Interviewer: The target is an Lrp/AsnC family transcriptional regulator from Enterococcus raffinosus: MDETDKKILNLLKENARIPYSEIAQKVSLSPPAVKERITKMENTGIIDKYTIHINHKKLGKSIIAFIMFETINCKAF

The starting antibody Fv, numbered sequentially along each chain, is: VH: QVQLKQSGPGLVQPSQSLSITCTVSGFSLTGVNVHWVRQSPGKGLEWLGVIWTTGNTAYNTPFTSRLSINKDNSKSQVFFKMNSLQSNDTAIYYCARTESPDDDYILYWGQGTLVTVSA VL: DILLTQSPVILSVSPGERVSFSCRASQSADKYLHWYQQRTNGSPRLLIKYASELQSGIPSRFSGSGSGTDFTLSINSVESEDIADYYCQQSFSSPQTFGAGTKLELK

Designer: All structures and binding effects here are computed estimates that experiments would need to confirm.

Interviewer: The first mutant is H:W52F/L:S94R. In CDR-H2, H:Trp52 lies against target Pro19, Ser21, Glu22 and Gln25 and hydrogen-bonds to Ser21, while L:Ser94 in CDR-L3 grazes Gln25. How would it fare against the starting sequence?

Designer: Likely far worse, with no reliable placement on the target. Phenylalanine offers less surface and no hydrogen bond donor, and arginine adds bulk and charge. Either could be responsible.

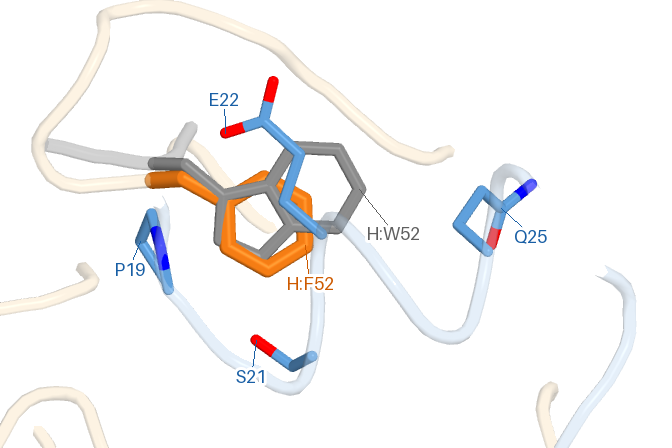
H:W52F overlaid on the parent's pose beside target Pro19, Ser21, Glu22 and Gln25, with the old side chain gray, the new one orange and the target blue. The close-ups each come from a single predicted structure, whose polar contacts are dashed; the description keeps to bonds found in a majority of the models.

Interviewer: H:Asn33 in CDR-H1 only brushes target Pro19 and Ser21. Is H:N33F predicted to be an improvement?

Designer: No, a step backward, and its binding position is uncertain. There may be too little room for a ring.

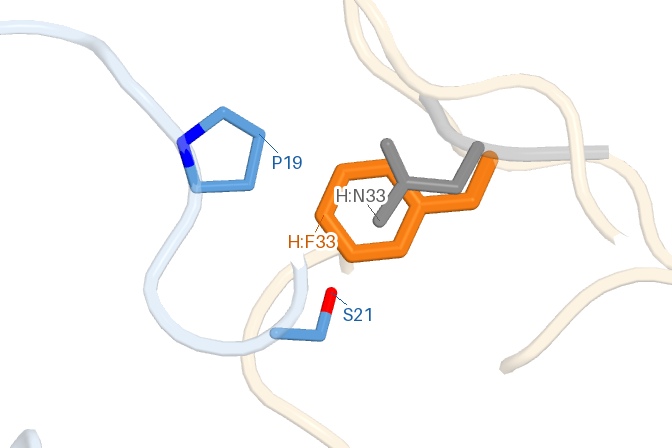
H:N33F with target Pro19 and Ser21.

Interviewer: H:Pro101 in CDR-H3 also sits lightly against target Pro19 and Ser21. Does H:P101K lose affinity?

Designer: No, it gains predicted affinity and becomes the parent sequence. The lysine packs against target Arg17 and Pro19, although H:Thr53 loses Pro19. Arg17 is also positive, so the benefit probably comes from reach rather than charge pairing.

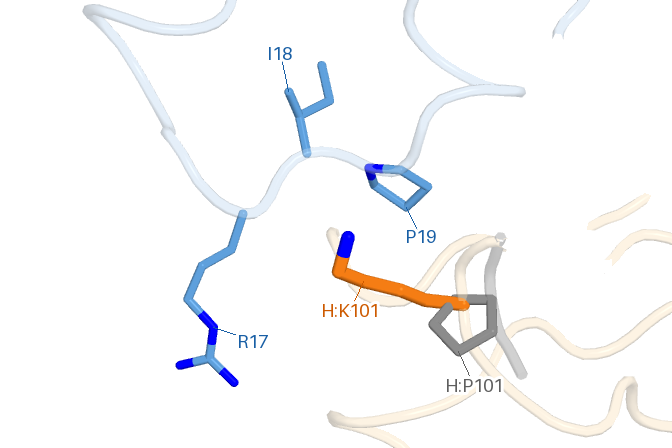
H:P101K with target Arg17, Ile18 and Pro19.

Interviewer: Next door, H:Asp102 rests on target Tyr20 and hydrogen-bonds to its backbone. Is H:D102N expected to increase affinity?

Designer: No real change is expected, so the parent stays. Asparagine keeps both interactions, suggesting that shape and hydrogen bonding matter more here than negative charge.

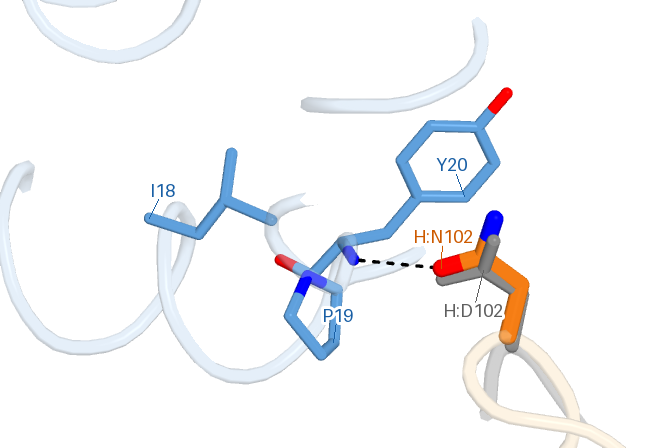
H:D102N with target Ile18, Pro19 and Tyr20.

Interviewer: L:Phe92 in CDR-L3 covers target Ser30 and Pro32. Does L:F92I help or hurt?

Designer: It hurts in the prediction. Isoleucine only skims target Leu29 and Ser30, perhaps because its branched shape cannot reach Pro32. Elsewhere, H:Asn33 and the H:Lys101 backbone gain hydrogen bonds to target Ser21, and H:Asp104 meets Pro31, apparently without compensating.

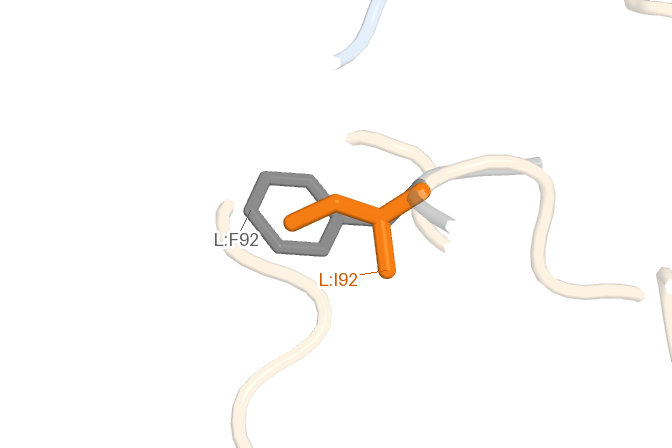
L:F92I with the old binder overlaid on the new pose, and no target residue near enough to draw.

Interviewer: H:Thr54 in CDR-H2 packs against target Glu22 and hydrogen-bonds to it. How would H:T54N compare with the parent sequence?

Designer: Likely far worse, and it has no dependable pose. Asparagine can hydrogen-bond too, so the site may need threonine's particular hydroxyl position and compact shape.

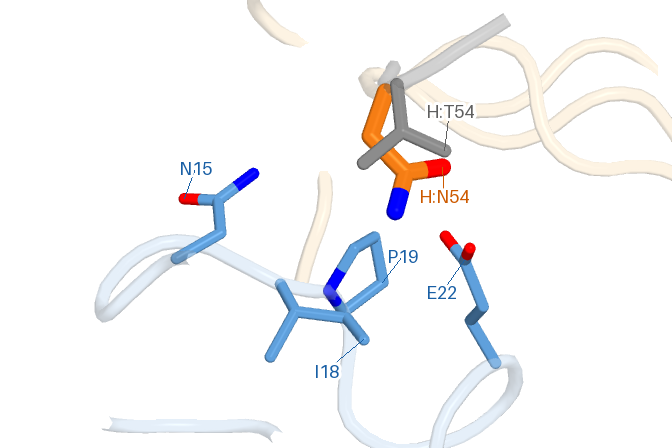
H:T54N overlaid on the parent's pose near target Asn15, Ile18, Pro19 and Glu22.

Interviewer: Is L:F92Y, on the ring covering target Ser30 and Pro32, predicted to improve on the parent?

Designer: No, it is roughly equal and is not kept. Tyrosine covers the same residues, and its hydroxyl seems to add little.

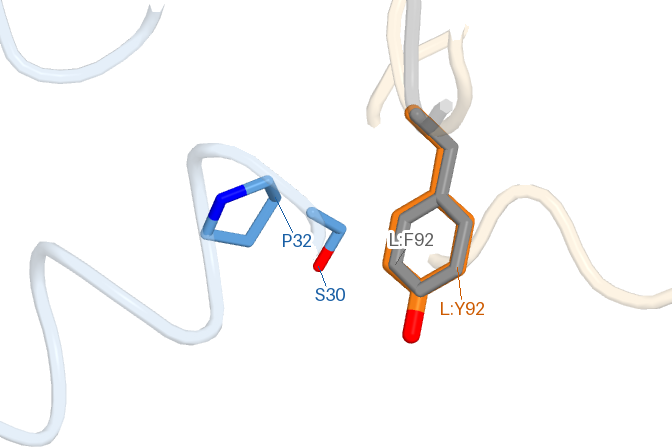
L:F92Y with target Ser30 and Pro32.

Interviewer: H:K101E/L:F92W changes the lysine against target Arg17 and Pro19 and the ring against Ser30 and Pro32. Does it lose affinity?

Designer: Yes, the predicted loss is large, and no convincing pose emerges. Glutamate might seem a natural partner for Arg17, but it is shorter than lysine, and tryptophan adds bulk. Their effects cannot be separated.

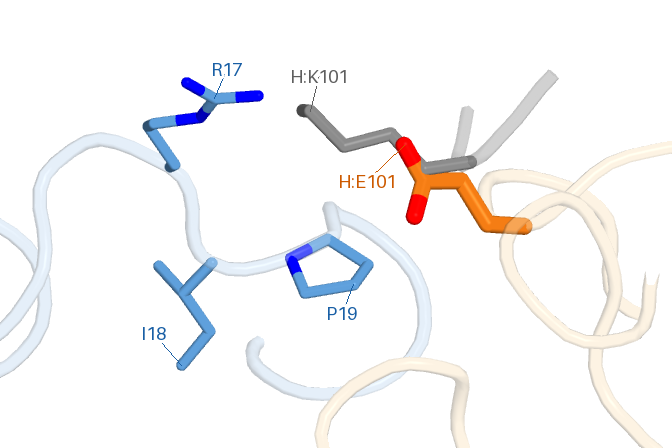
H:K101E with target Arg17, Ile18 and Pro19.

Interviewer: Is H:K101S, replacing that same lysine against target Arg17 and Pro19, expected to increase affinity?

Designer: No, a decrease is expected. Serine loses Arg17 and hardly reaches Pro19, supporting the idea that length matters here.

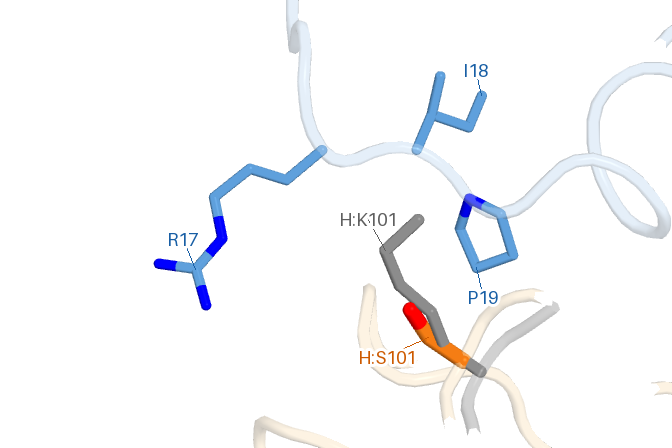
H:K101S with target Arg17, Ile18 and Pro19.

Interviewer: H:D102R replaces the aspartate that lies on target Tyr20 and bonds to its backbone. Does it help or hurt?

Designer: It is predicted to hurt badly, leaving the pose unresolved. Since neutral asparagine is tolerated, arginine's size or positive charge is a likelier cause than the missing acid.

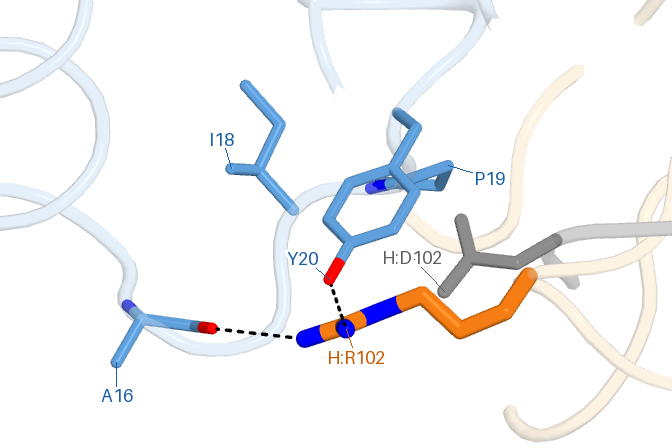
H:D102R with target Ala16, Ile18, Pro19 and Tyr20.

Interviewer: H:Asn56 in CDR-H2 touches and hydrogen-bonds to target Glu22, and L:Phe92 still covers Ser30 and Pro32. How would H:N56D/L:F92W fare?

Designer: Likely worse than the parent. The aspartate forms a salt bridge with target Lys26, but trades its hydrogen bond for a like charge beside Glu22. Tryptophan retains Ser30 and Pro32. Repulsion is a plausible cause, though neither mutation is isolated.

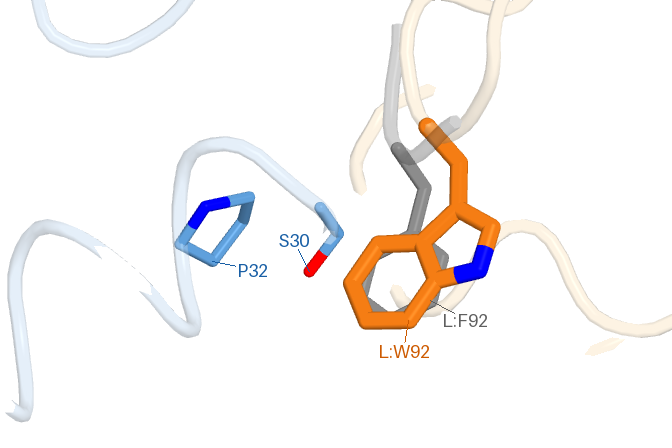
L:F92W with target Ser30 and Pro32.

Interviewer: H:D102T/L:Y32V alters the aspartate bonded to target Tyr20 and a CDR-L1 tyrosine resting on Pro32. Is it a predicted improvement?

Designer: No, a large step backward. Threonine keeps the Tyr20 packing without the backbone hydrogen bond. Valine still meets Pro32, but L:Phe92 no longer does. Those losses may outweigh a new H:Lys101 hydrogen bond to the target Arg17 backbone and H:Asp104 contact with Pro31. Either mutation could contribute.

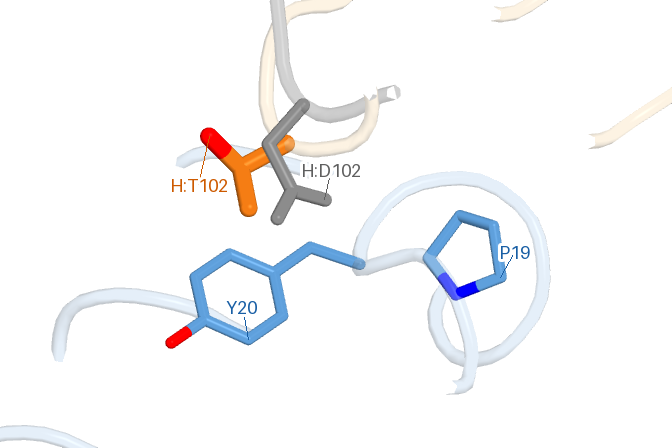
H:D102T with target Pro19 and Tyr20.

Interviewer: Does L:F92L, removing the ring over target Ser30 and Pro32, lose affinity?

Designer: No, predicted affinity is preserved, and the parent stays. Leucine holds both contacts, so aromaticity seems unnecessary.

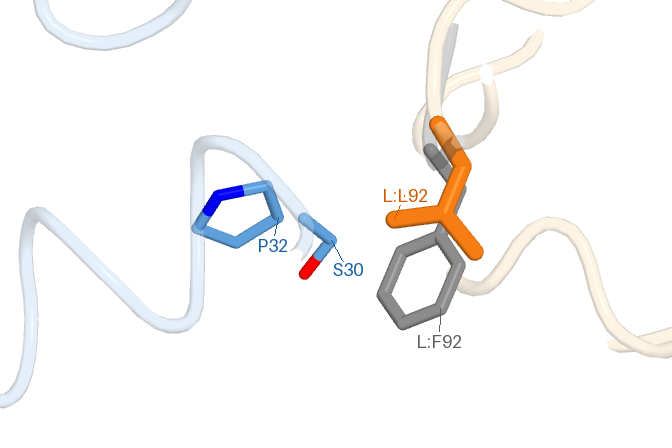
L:F92L with target Ser30 and Pro32.

Interviewer: H:Asn33 brushes target Pro19 and Ser21, and L:Tyr32 rests on Pro32. Is H:N33S/L:Y32D expected to increase affinity?

Designer: Yes, an increase is expected, and this becomes the parent sequence. H:Ser33 just grazes target Ser21, while L:Asp32 packs against Ser30. L:Tyr50 takes over Pro32, H:Asp104 meets Pro31, and the H:Lys101 backbone hydrogen-bonds to Ser21. H:Trp52 loses its bond to Ser21, and L:Phe92 leaves Ser30 and Pro32. Smaller side chains may let the binder settle differently, but neither mutation can be credited alone.

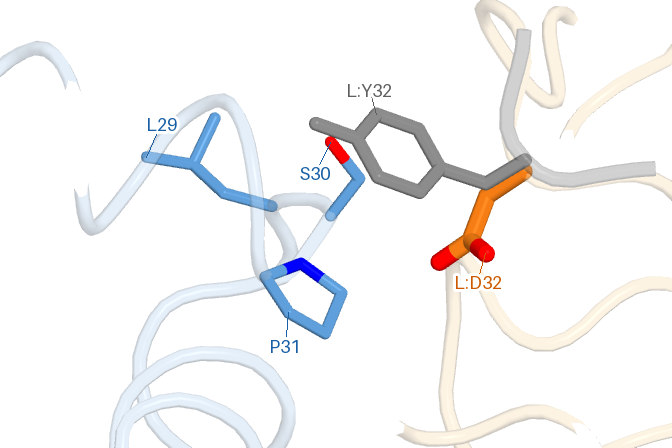
L:Y32D with the old binder overlaid on the new pose, near target Leu29, Ser30 and Pro31.

Interviewer: L:Phe92 now lies against target Ser28 and Leu29. Does L:F92I help or hurt in this parent?

Designer: It is predicted to help and is carried forward. Isoleucine keeps both contacts and adds target Ser30. The same mutation hurts in the earlier parent, probably because this position faces a different patch there and has to reach Pro32.

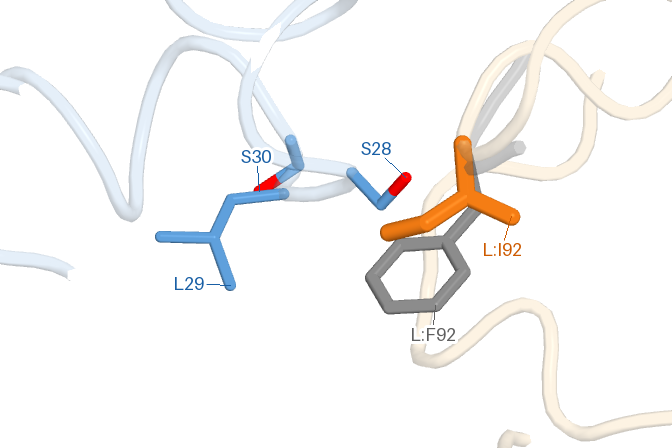
L:F92I with target Ser28, Leu29 and Ser30.

Interviewer: H:Thr54 still packs and hydrogen-bonds with target Glu22, and L:Gln96 in CDR-L3 lightly touches Gln25. How would H:T54G/L:Q96L fare?

Designer: Likely far worse. Neither new residue keeps a stable target contact. Losing threonine's hold on Glu22 would fit the H:T54N result, although leucine may share the blame.

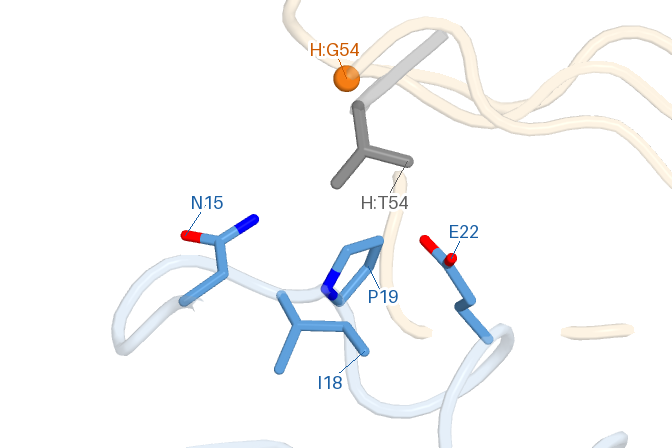
H:T54G with target Asn15, Ile18, Pro19 and Glu22.

Interviewer: Which design is best overall?

Designer: The one carrying H:N33S/H:P101K/L:Y32D/L:F92I. It is predicted to be far better than the start, with moderate confidence in its interface: VH: QVQLKQSGPGLVQPSQSLSITCTVSGFSLTGVSVHWVRQSPGKGLEWLGVIWTTGNTAYNTPFTSRLSINKDNSKSQVFFKMNSLQSNDTAIYYCARTESKDDDYILYWGQGTLVTVSA VL: DILLTQSPVILSVSPGERVSFSCRASQSADKDLHWYQQRTNGSPRLLIKYASELQSGIPSRFSGSGSGTDFTLSINSVESEDIADYYCQQSISSPQTFGAGTKLELK

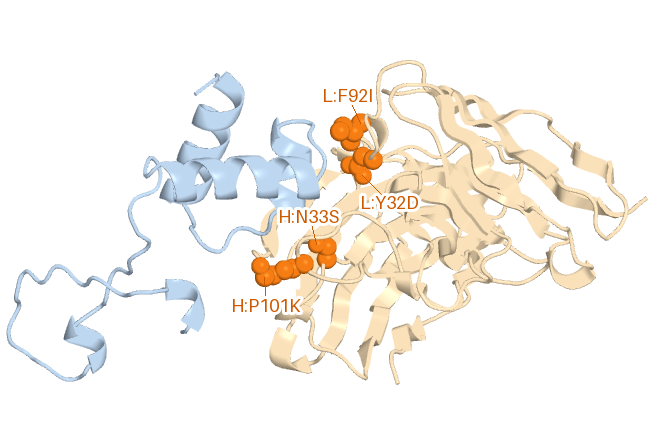
The final complex, with the target pale blue, the binder pale orange and the mutated side chains as orange spheres.

Interviewer: What does this target want from a binder?

Designer: The predictions favor a broad ring at H:Trp52, spanning target Pro19, Ser21, Glu22 and Gln25, with neutral hydrogen-bonding partners for Glu22 at H:Thr54 and H:Asn56. In CDR-H3, they favor a long lysine at H:101 against target Pro19, and aspartate or asparagine at H:102 to bond with the Tyr20 backbone.

Along the target's Ser28 to Pro32 stretch, L:Ile92 covers Ser28, Leu29 and Ser30, L:Asp32 also meets Ser30, H:Asp104 meets Pro31 and L:Tyr50 covers Pro32. L:Ser94 hydrogen-bonds to target Gln25. Serine at H:33 and aspartate at L:32 are supported only as a pair, and isoleucine at L:92 only alongside them.

The predictions argue against a ring at H:33, a short residue at H:101, arginine at H:102, replacing H:Thr54 and, more tentatively, placing an acid beside target Glu22.